Biochemist: The target is subunit IIA of a Bacillus PTS sugar transporter. Its site combines a largely hydrophobic helical surface with neighboring loops.

The target sequence is PLTSKGKPVIQVSAFFEHHDIQRVNEVIHLLNGHGAPSKELMAFFQERLTFMNADLSSKEEVLDILCSHLEAHQLVSSSFRPSVLEREQMSSTYLGSGIAMPHPLITNEGTSSVAIAHLKQPIDWQGDQVSLVFLLAIHKDDAACMNQFFEQAVDLLDNPDRIRALKQANTFDELMDALFQ

The starting minibinder is GEEEFKEEKERNRRLIKMLAEQREEAKKEIKELREELKKAKTPDEKKRLKARLLLKITLEDILKNIIVEVDVDLEEIIEEEEEEEEEEEEEEEQ

This is the structural model for those sequences.
């Protein structure tokens, strides 16, 4: 096995070089709709920015915790939270399938990141039940990575088994595996 | 300097062009998804198409906001360039 984490991996023969492995992964991701996630996109997602199995009870509590956490890590400015709240008041950021994607009306002055709340119990999100929240903080220079993420999200939303795996994840690594299969 | 302003303006103009192209593609996808939604026959199909539509609307919204901010940045660069040119002209005349 090629992984140190015990996850199943595609067994690669000894004649395959590192770049051959990258090529196989690119083909797999193209068959699933898009190329392999870049290192730049993967950097948006960090375990320290993710609350697994969080015991939160309202949209307001989720947004407060996620915004406060990004603020504490100096990843967003003081304008971020008010902008997220303003955007959410305009219309719900619910995407379907128990997933919400709150975001501000402004670009992020700092490094791009995505804060995640993976909820222990579904909560009410303006009439919809939400169990997974992706709060986006995207710098203007990261539009290409953002587009790549959204293409991955399209593929995810078309796949009920991946949505189930995403919701049933118990660790950050499991969550990432489901998100970027 | 003049070289720095030129490089910043060119970078911002290229970024605006790239973002605008991406936004137009998202708008096209939104239009296509609305048409597919009209043809959808089952609740499950409608649910999937609505989720994709909402995702593309979210993408279009974010791209729009980025474009606005980059355009404001470009305007600020132009204003800074003009201010430096005026200061240099005033110093040379004295």
């Amino acid at each position: 096995p090629l992984t140190s984490k015990g996850k199943p991996v595609i067994q690669v023969s000894a004649f395959f070089e590192h770049h051959d492995i990258q090529r196989v992964n690119e083909v797999i991701h193209l068959l699933n709709g898009h190329g392999a996630p870049s290192k730049e996109l993967m950097a948006f997602f960090q375990e320290r920015l993710t609350f697994m199995n969080a015991d939160l009870s309202s949209k307001e509590e989720v947004l407060d915790i996620l915004c406060s956490h990004l603020e504490a890590h100096q990843l967003v400015s003081s304008s971020f939270r008010p902008s997220v709240l303003e955007r959410e008041q305009m219309s719900s950021t619910y995407l379907g399938s128990g997933i919400a994607m709150p975001h501000p009306l402004i670009t992020n002055e700092g490094t791009s990141s995505v804060a995640i709340a993976h909820l222990k119990q579904p909560i009410d999100w303006q009439g919809d039940q939400v169990s997974l929240v992706f709060l986006l903080a995207i710098h203007k220079d990261d539009a290409a990575c953002m587009n790549q993420f959204f293409e991955q999200a399209v593929d995810l939303l078309d796949n009920p088994d991946r949505i189930r795996a995403l919701k049933q994840a118990n660790t950050f690594d499991e969550l990432m595996d489901a998100l970027f299969q | 300097g003049e070289e720095e302003f030129k490089e910043e303006k060119e970078r911002n103009r290229r970024l605006i062009k790239m973002l605008a192209e991406q936004r137009e593609e998202a708008k096209k996808e939104i239009k296509e998804l609305r048409e597919e939604l009209k043809k959808a026959k089952t609740p499950d199909e409608k649910k999937r198409l609505k989720a994709r539509l909402l995702l593309k609307i979210t993408l279009e919204d974010i791209l729009k906001n980025i474009i606005v901010e980059v355009d404001v940045d470009l305007e600020e660069i132009i204003e800074e360039e003009e201010e430096e040119e005026e200061e240099e002209e005033e110093e040379e005349e004295q």

Structural biologist: All structures and effects on binding here are a model's predictions, plausible but unmeasured.

Biochemist: In the binder's second helix, Leu63 rests against target Met146. What does L63N do to the interaction?

Structural biologist: It is predicted to loosen it. Asn63 only grazes target Ala143, and binder Ile62 also loses Met146. A polar amide probably suits this greasy patch poorly.

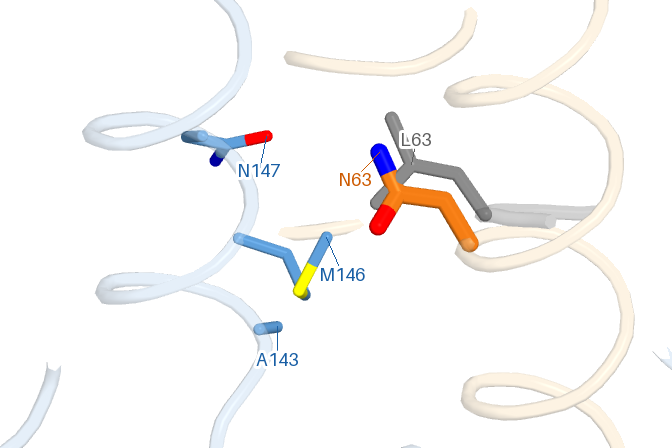
L63N, with the old side chain gray, the new one orange, and target Ala143, Met146 and Asn147 blue. Only one of the repeated predictions is pictured each time, with dashes for its possible hydrogen bonds; the description keeps to bonds found in a majority of the models.

Biochemist: Binder Leu59 lies against target Met146 and Phe150. Does L59F reduce the hold?

Structural biologist: No, the predicted hold is about the same. The ring keeps both partners and reaches target Asn147, but polar links from binder Arg52 and Glu69 disappear, perhaps cancelling any gain.

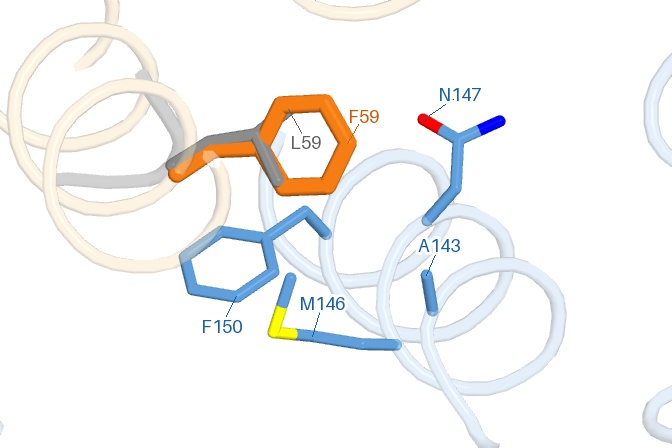
L59F beside target Met146, Asn147 and Phe150.

Biochemist: Leu19, in the binder's first helix, brushes target Ala143. Does L19K raise binding?

Structural biologist: No, it lowers predicted binding. The binder shifts, losing contacts along its second helix, and Lys19 just reaches target Lys140. Their like charges may be unfavorable.

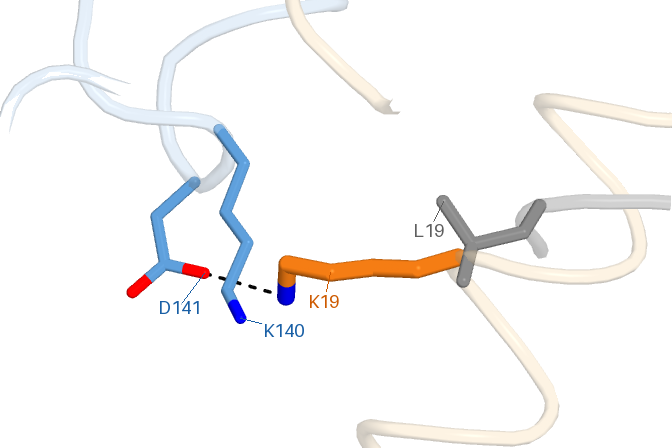
L19K near target Lys140 and Asp141, with the old binder overlaid on the new pose.

Biochemist: Binder Leu55 nestles among target Leu95, Met101, Phe150, Ala153, Val154 and Leu157. Thr58 meets target His103 and Phe150, while binder Arg11 has no steady partner. What does R11H/L55D/T58V do?

Structural biologist: It greatly loosens the modelled interaction, leaving no reliable placement. Burying aspartate's charge in a hydrophobic patch is a likely cause, though this mutant cannot separate the substitutions.

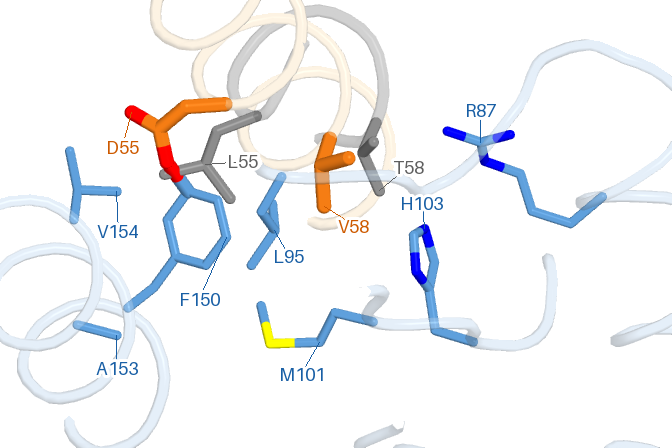
L55D/T58V amid target Leu95, Met101, His103 and Phe150.

Biochemist: Binder Ile62 touches target His103 and Met146. Does I62E weaken the hold?

Structural biologist: Yes, the computed hold is reduced. Glutamate reaches the same residues, so the cost may lie in drawing its charge out of water.

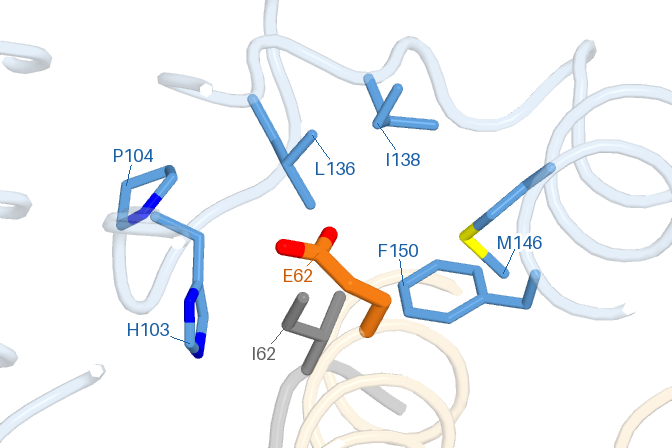
I62E with target His103, Met146 and Phe150.

Biochemist: Binder Arg48 contacts target Asp158, Leu63 contacts target Met146, and binder Glu29 has no regular partner. Does E29V/R48F/L63Y improve binding?

Structural biologist: No, predicted binding falls. In a shifted pose, Phe48 touches target Ile21 and Asp158, and Tyr63 trades Met146 for a hydrogen bond to target Asn147. Lost packing may matter, but no substitution can be singled out.

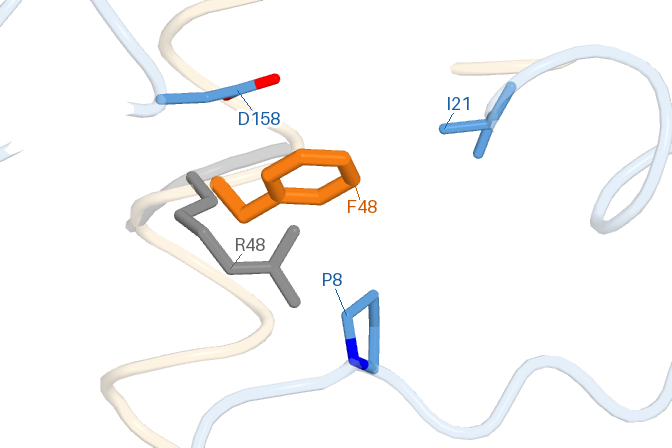
R48F near target Ile21 and Asp158, with the old binder overlaid on the new pose.

Biochemist: Back to binder Leu59, against target Met146 and Phe150. How does L59Q affect the interaction?

Structural biologist: It tightens the predicted interaction, and this mutant becomes the working design. Gln59 stays against Phe150 and hydrogen-bonds to target Asn147. The same polar links vanish as with phenylalanine, so the new bond plausibly makes the difference at this edge of the hydrophobic patch.

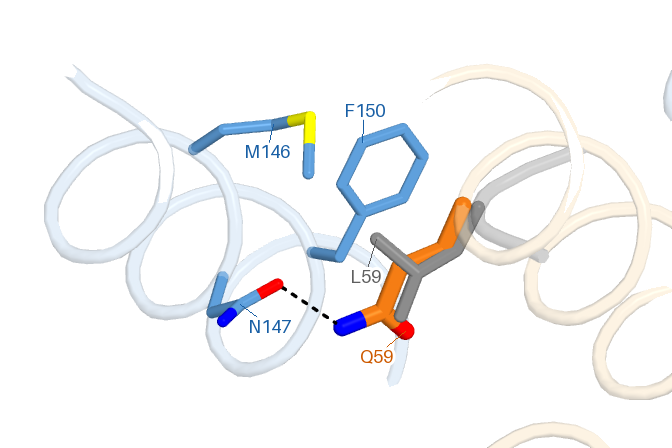
L59Q beside target Met146, Asn147 and Phe150.

Biochemist: In that design, Met18 has no steady contact, Asn65 touches target Leu105 and bonds to its backbone, and Ile66 meets target Thr107, Lys140 and Ala143. Does M18Y/N65L/I66F reduce the hold?

Structural biologist: No, the modelled hold becomes firmer, and all three join L59Q in the working design. Tyr18 lies against target Ala143 and Ala144 and hydrogen-bonds to Asn147. Leu65 covers target Leu105 and Ile106, while Phe66 adds target Ile138, His139 and Met146. Broader packing probably outweighs the polar links that binder Asp61 loses, though each substitution's share is unknown.

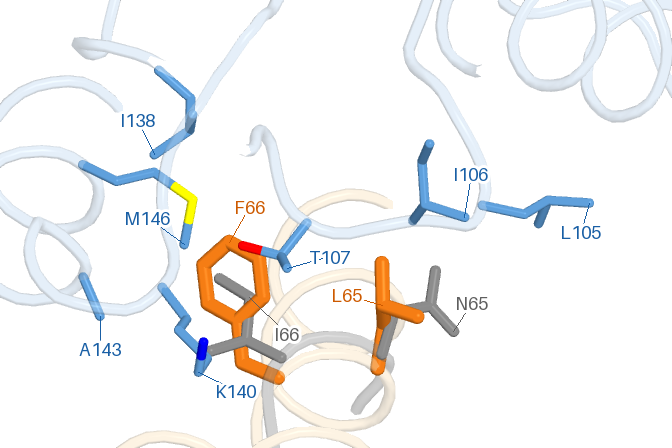
N65L/I66F with target Leu105, Ile106, Ile138 and Met146, the old binder overlaid on the new pose.

Biochemist: Binder Ala51 skims target Leu95 and Leu157, Leu54 leans on Leu95, and Asp73 forms a salt bridge with target Lys140. Does A51S/L54N/D73S raise binding?

Structural biologist: No, it is expected to lower it. Ser51 makes only glancing contacts, Asn54 still meets Leu95, and Ser73 touches Lys140 without the charge pairing. Losing that bridge and a greasy partner for Leu95 could both contribute.

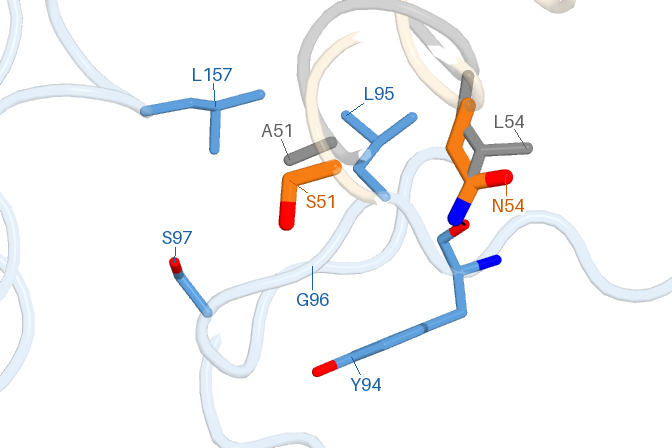
A51S/L54N near target Tyr94, Leu95 and Leu157.

Biochemist: Binder Arg11 and Glu83 lack steady partners, and Leu54 sits on target Leu95. What does R11F/L54N/E83Q do?

Structural biologist: It loosens the computed interaction. Asn54 bonds to the backbone of target Tyr94 and Leu95, and Phe11 reaches target Val24 and Val27. The binder shifts and its Leu55 leaves target Met101, so the new contacts may come at the expense of the main site.

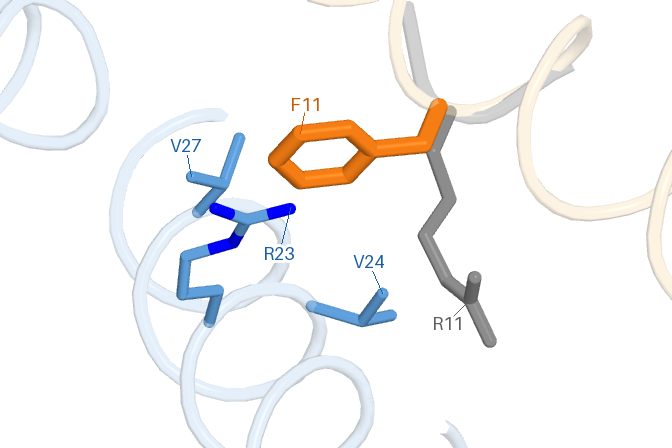
R11F by target Arg23, Val24 and Val27, with the old binder overlaid on the new pose.

Biochemist: Binder Tyr18 engages target Ala143, Ala144 and Asn147, while Leu54 and Thr58 touch target Leu95 and Phe150, respectively. Does Y18K/L54V/T58V weaken the hold?

Structural biologist: Yes, the predicted hold is much reduced. Both valines keep those partners, but Lys18 finds none. That suggests the tyrosine matters, although it is not changed alone.

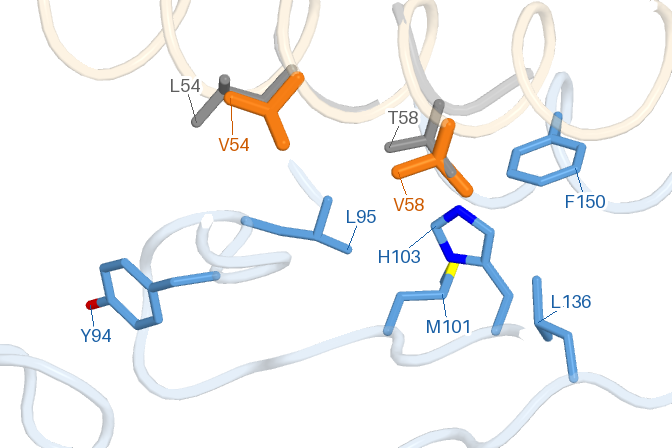
L54V/T58V with target Leu95, His103 and Phe150.

Biochemist: Binder Asp61 now has no lasting target contact. Does D61E increase binding?

Structural biologist: No, predicted binding is essentially flat, so Asp61 stays. The longer glutamate makes a salt bridge with target Arg87 and a hydrogen bond to His103, which may only repay the cost of shedding water and losing flexibility.

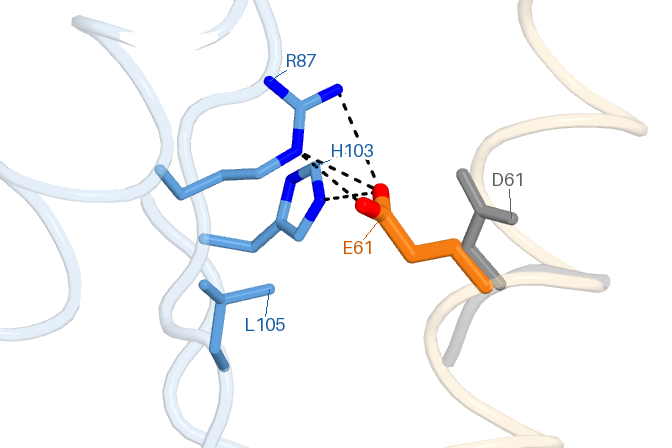
D61E beside target Arg87, His103 and Leu105.

Biochemist: What does R11F do alone, replacing the binder's unpartnered Arg11?

Structural biologist: It loosens the modelled interaction. Phe11 finds target Val24, the pose shifts again, and binder Tyr18 and Leu55 lose target Ala143 and Met101, respectively. The ring seems sufficient to pull the binder out of position.

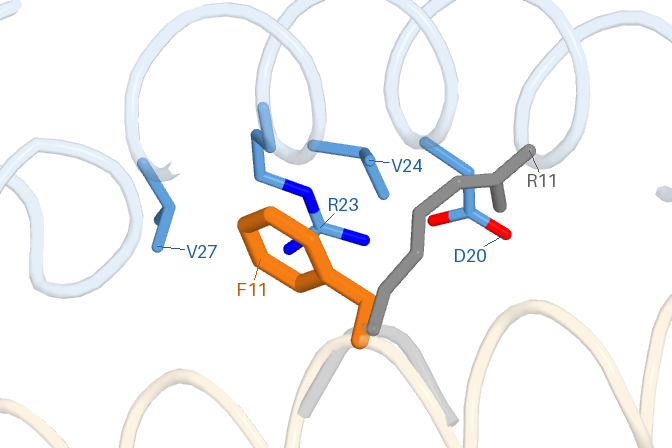
R11F near target Asp20, Val24 and Val27, with the old binder overlaid on the new pose.

Biochemist: Glu8, also on the binder's first helix, makes no steady contact either. Does E8Y reduce the hold?

Structural biologist: Yes, the computed hold drops sharply. Tyr8 settles against target Phe15 and Phe16, and the displaced binder loses some of its packing on target Met101, Ala143 and Met146. Again, an outlying ring appears to compete with the central fit.

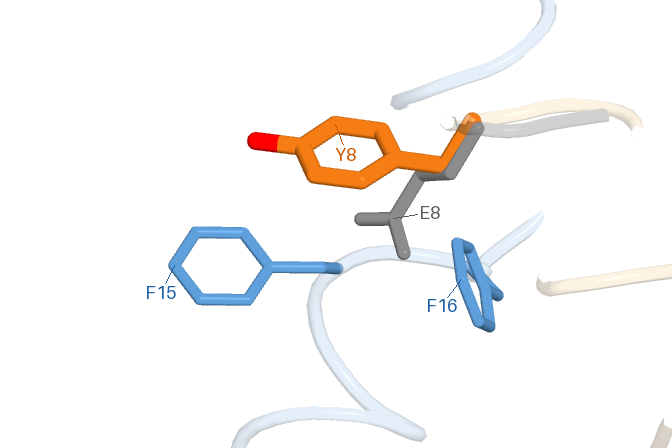
E8Y by target Phe15 and Phe16, with the old binder overlaid on the new pose.

Biochemist: Binder Glu8 is unpartnered, Leu55 occupies the patch around target Phe150, and Phe66 spans target Thr107, Ile138 to Lys140, Ala143 and Met146. Does E8D/L55V/F66K raise binding?

Structural biologist: No, predicted binding falls steeply, and no dependable pose emerges. Shrinking one hydrophobic anchor while charging another is a plausible reason, but the individual effects are unresolved.

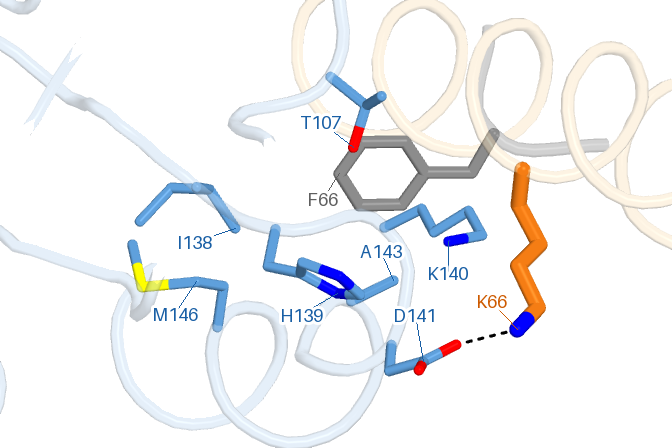
F66K amid target Thr107, Ile138, Lys140 and Met146.

Biochemist: Which design comes out best overall?

Structural biologist: The one carrying M18Y/L59Q/N65L/I66F, predicted to bind far better than the start, with a confidently modelled interface.

Its sequence is GEEEFKEEKERNRRLIKYLAEQREEAKKEIKELREELKKAKTPDEKKRLKARLLLKITQEDILKLFIVEVDVDLEEIIEEEEEEEEEEEEEEEQ

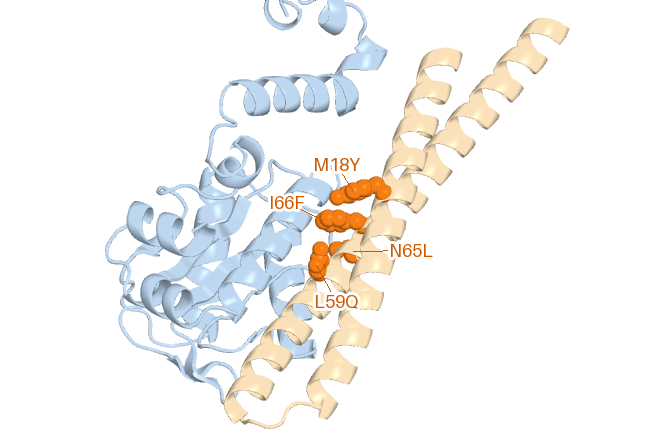
The final complex, with the target pale blue, the binder pale orange, and the M18Y/L59Q/N65L/I66F side chains as orange spheres.

Biochemist: So what does this target want from a binder?

Structural biologist: The predictions favor a hydrophobic face on the second helix: Leu54 on target Leu95, Leu55 in the patch around target Phe150, and Ile62 and Leu63 on target Met146. At its edge, they favor Gln59 bonding to target Asn147. As a group, they also favor Tyr18 reaching that asparagine, with aliphatic Leu65 and aromatic Phe66 against the target's loops. Binder Arg52 and Asp73 flank this face with salt bridges to target Asp158 and Lys140.

They disfavor charged or small polar residues at the hydrophobic anchors, lysine at binder position 19, and aromatic rings at binder positions 8 and 11, where extra contacts seem to draw the binder away from its best fit.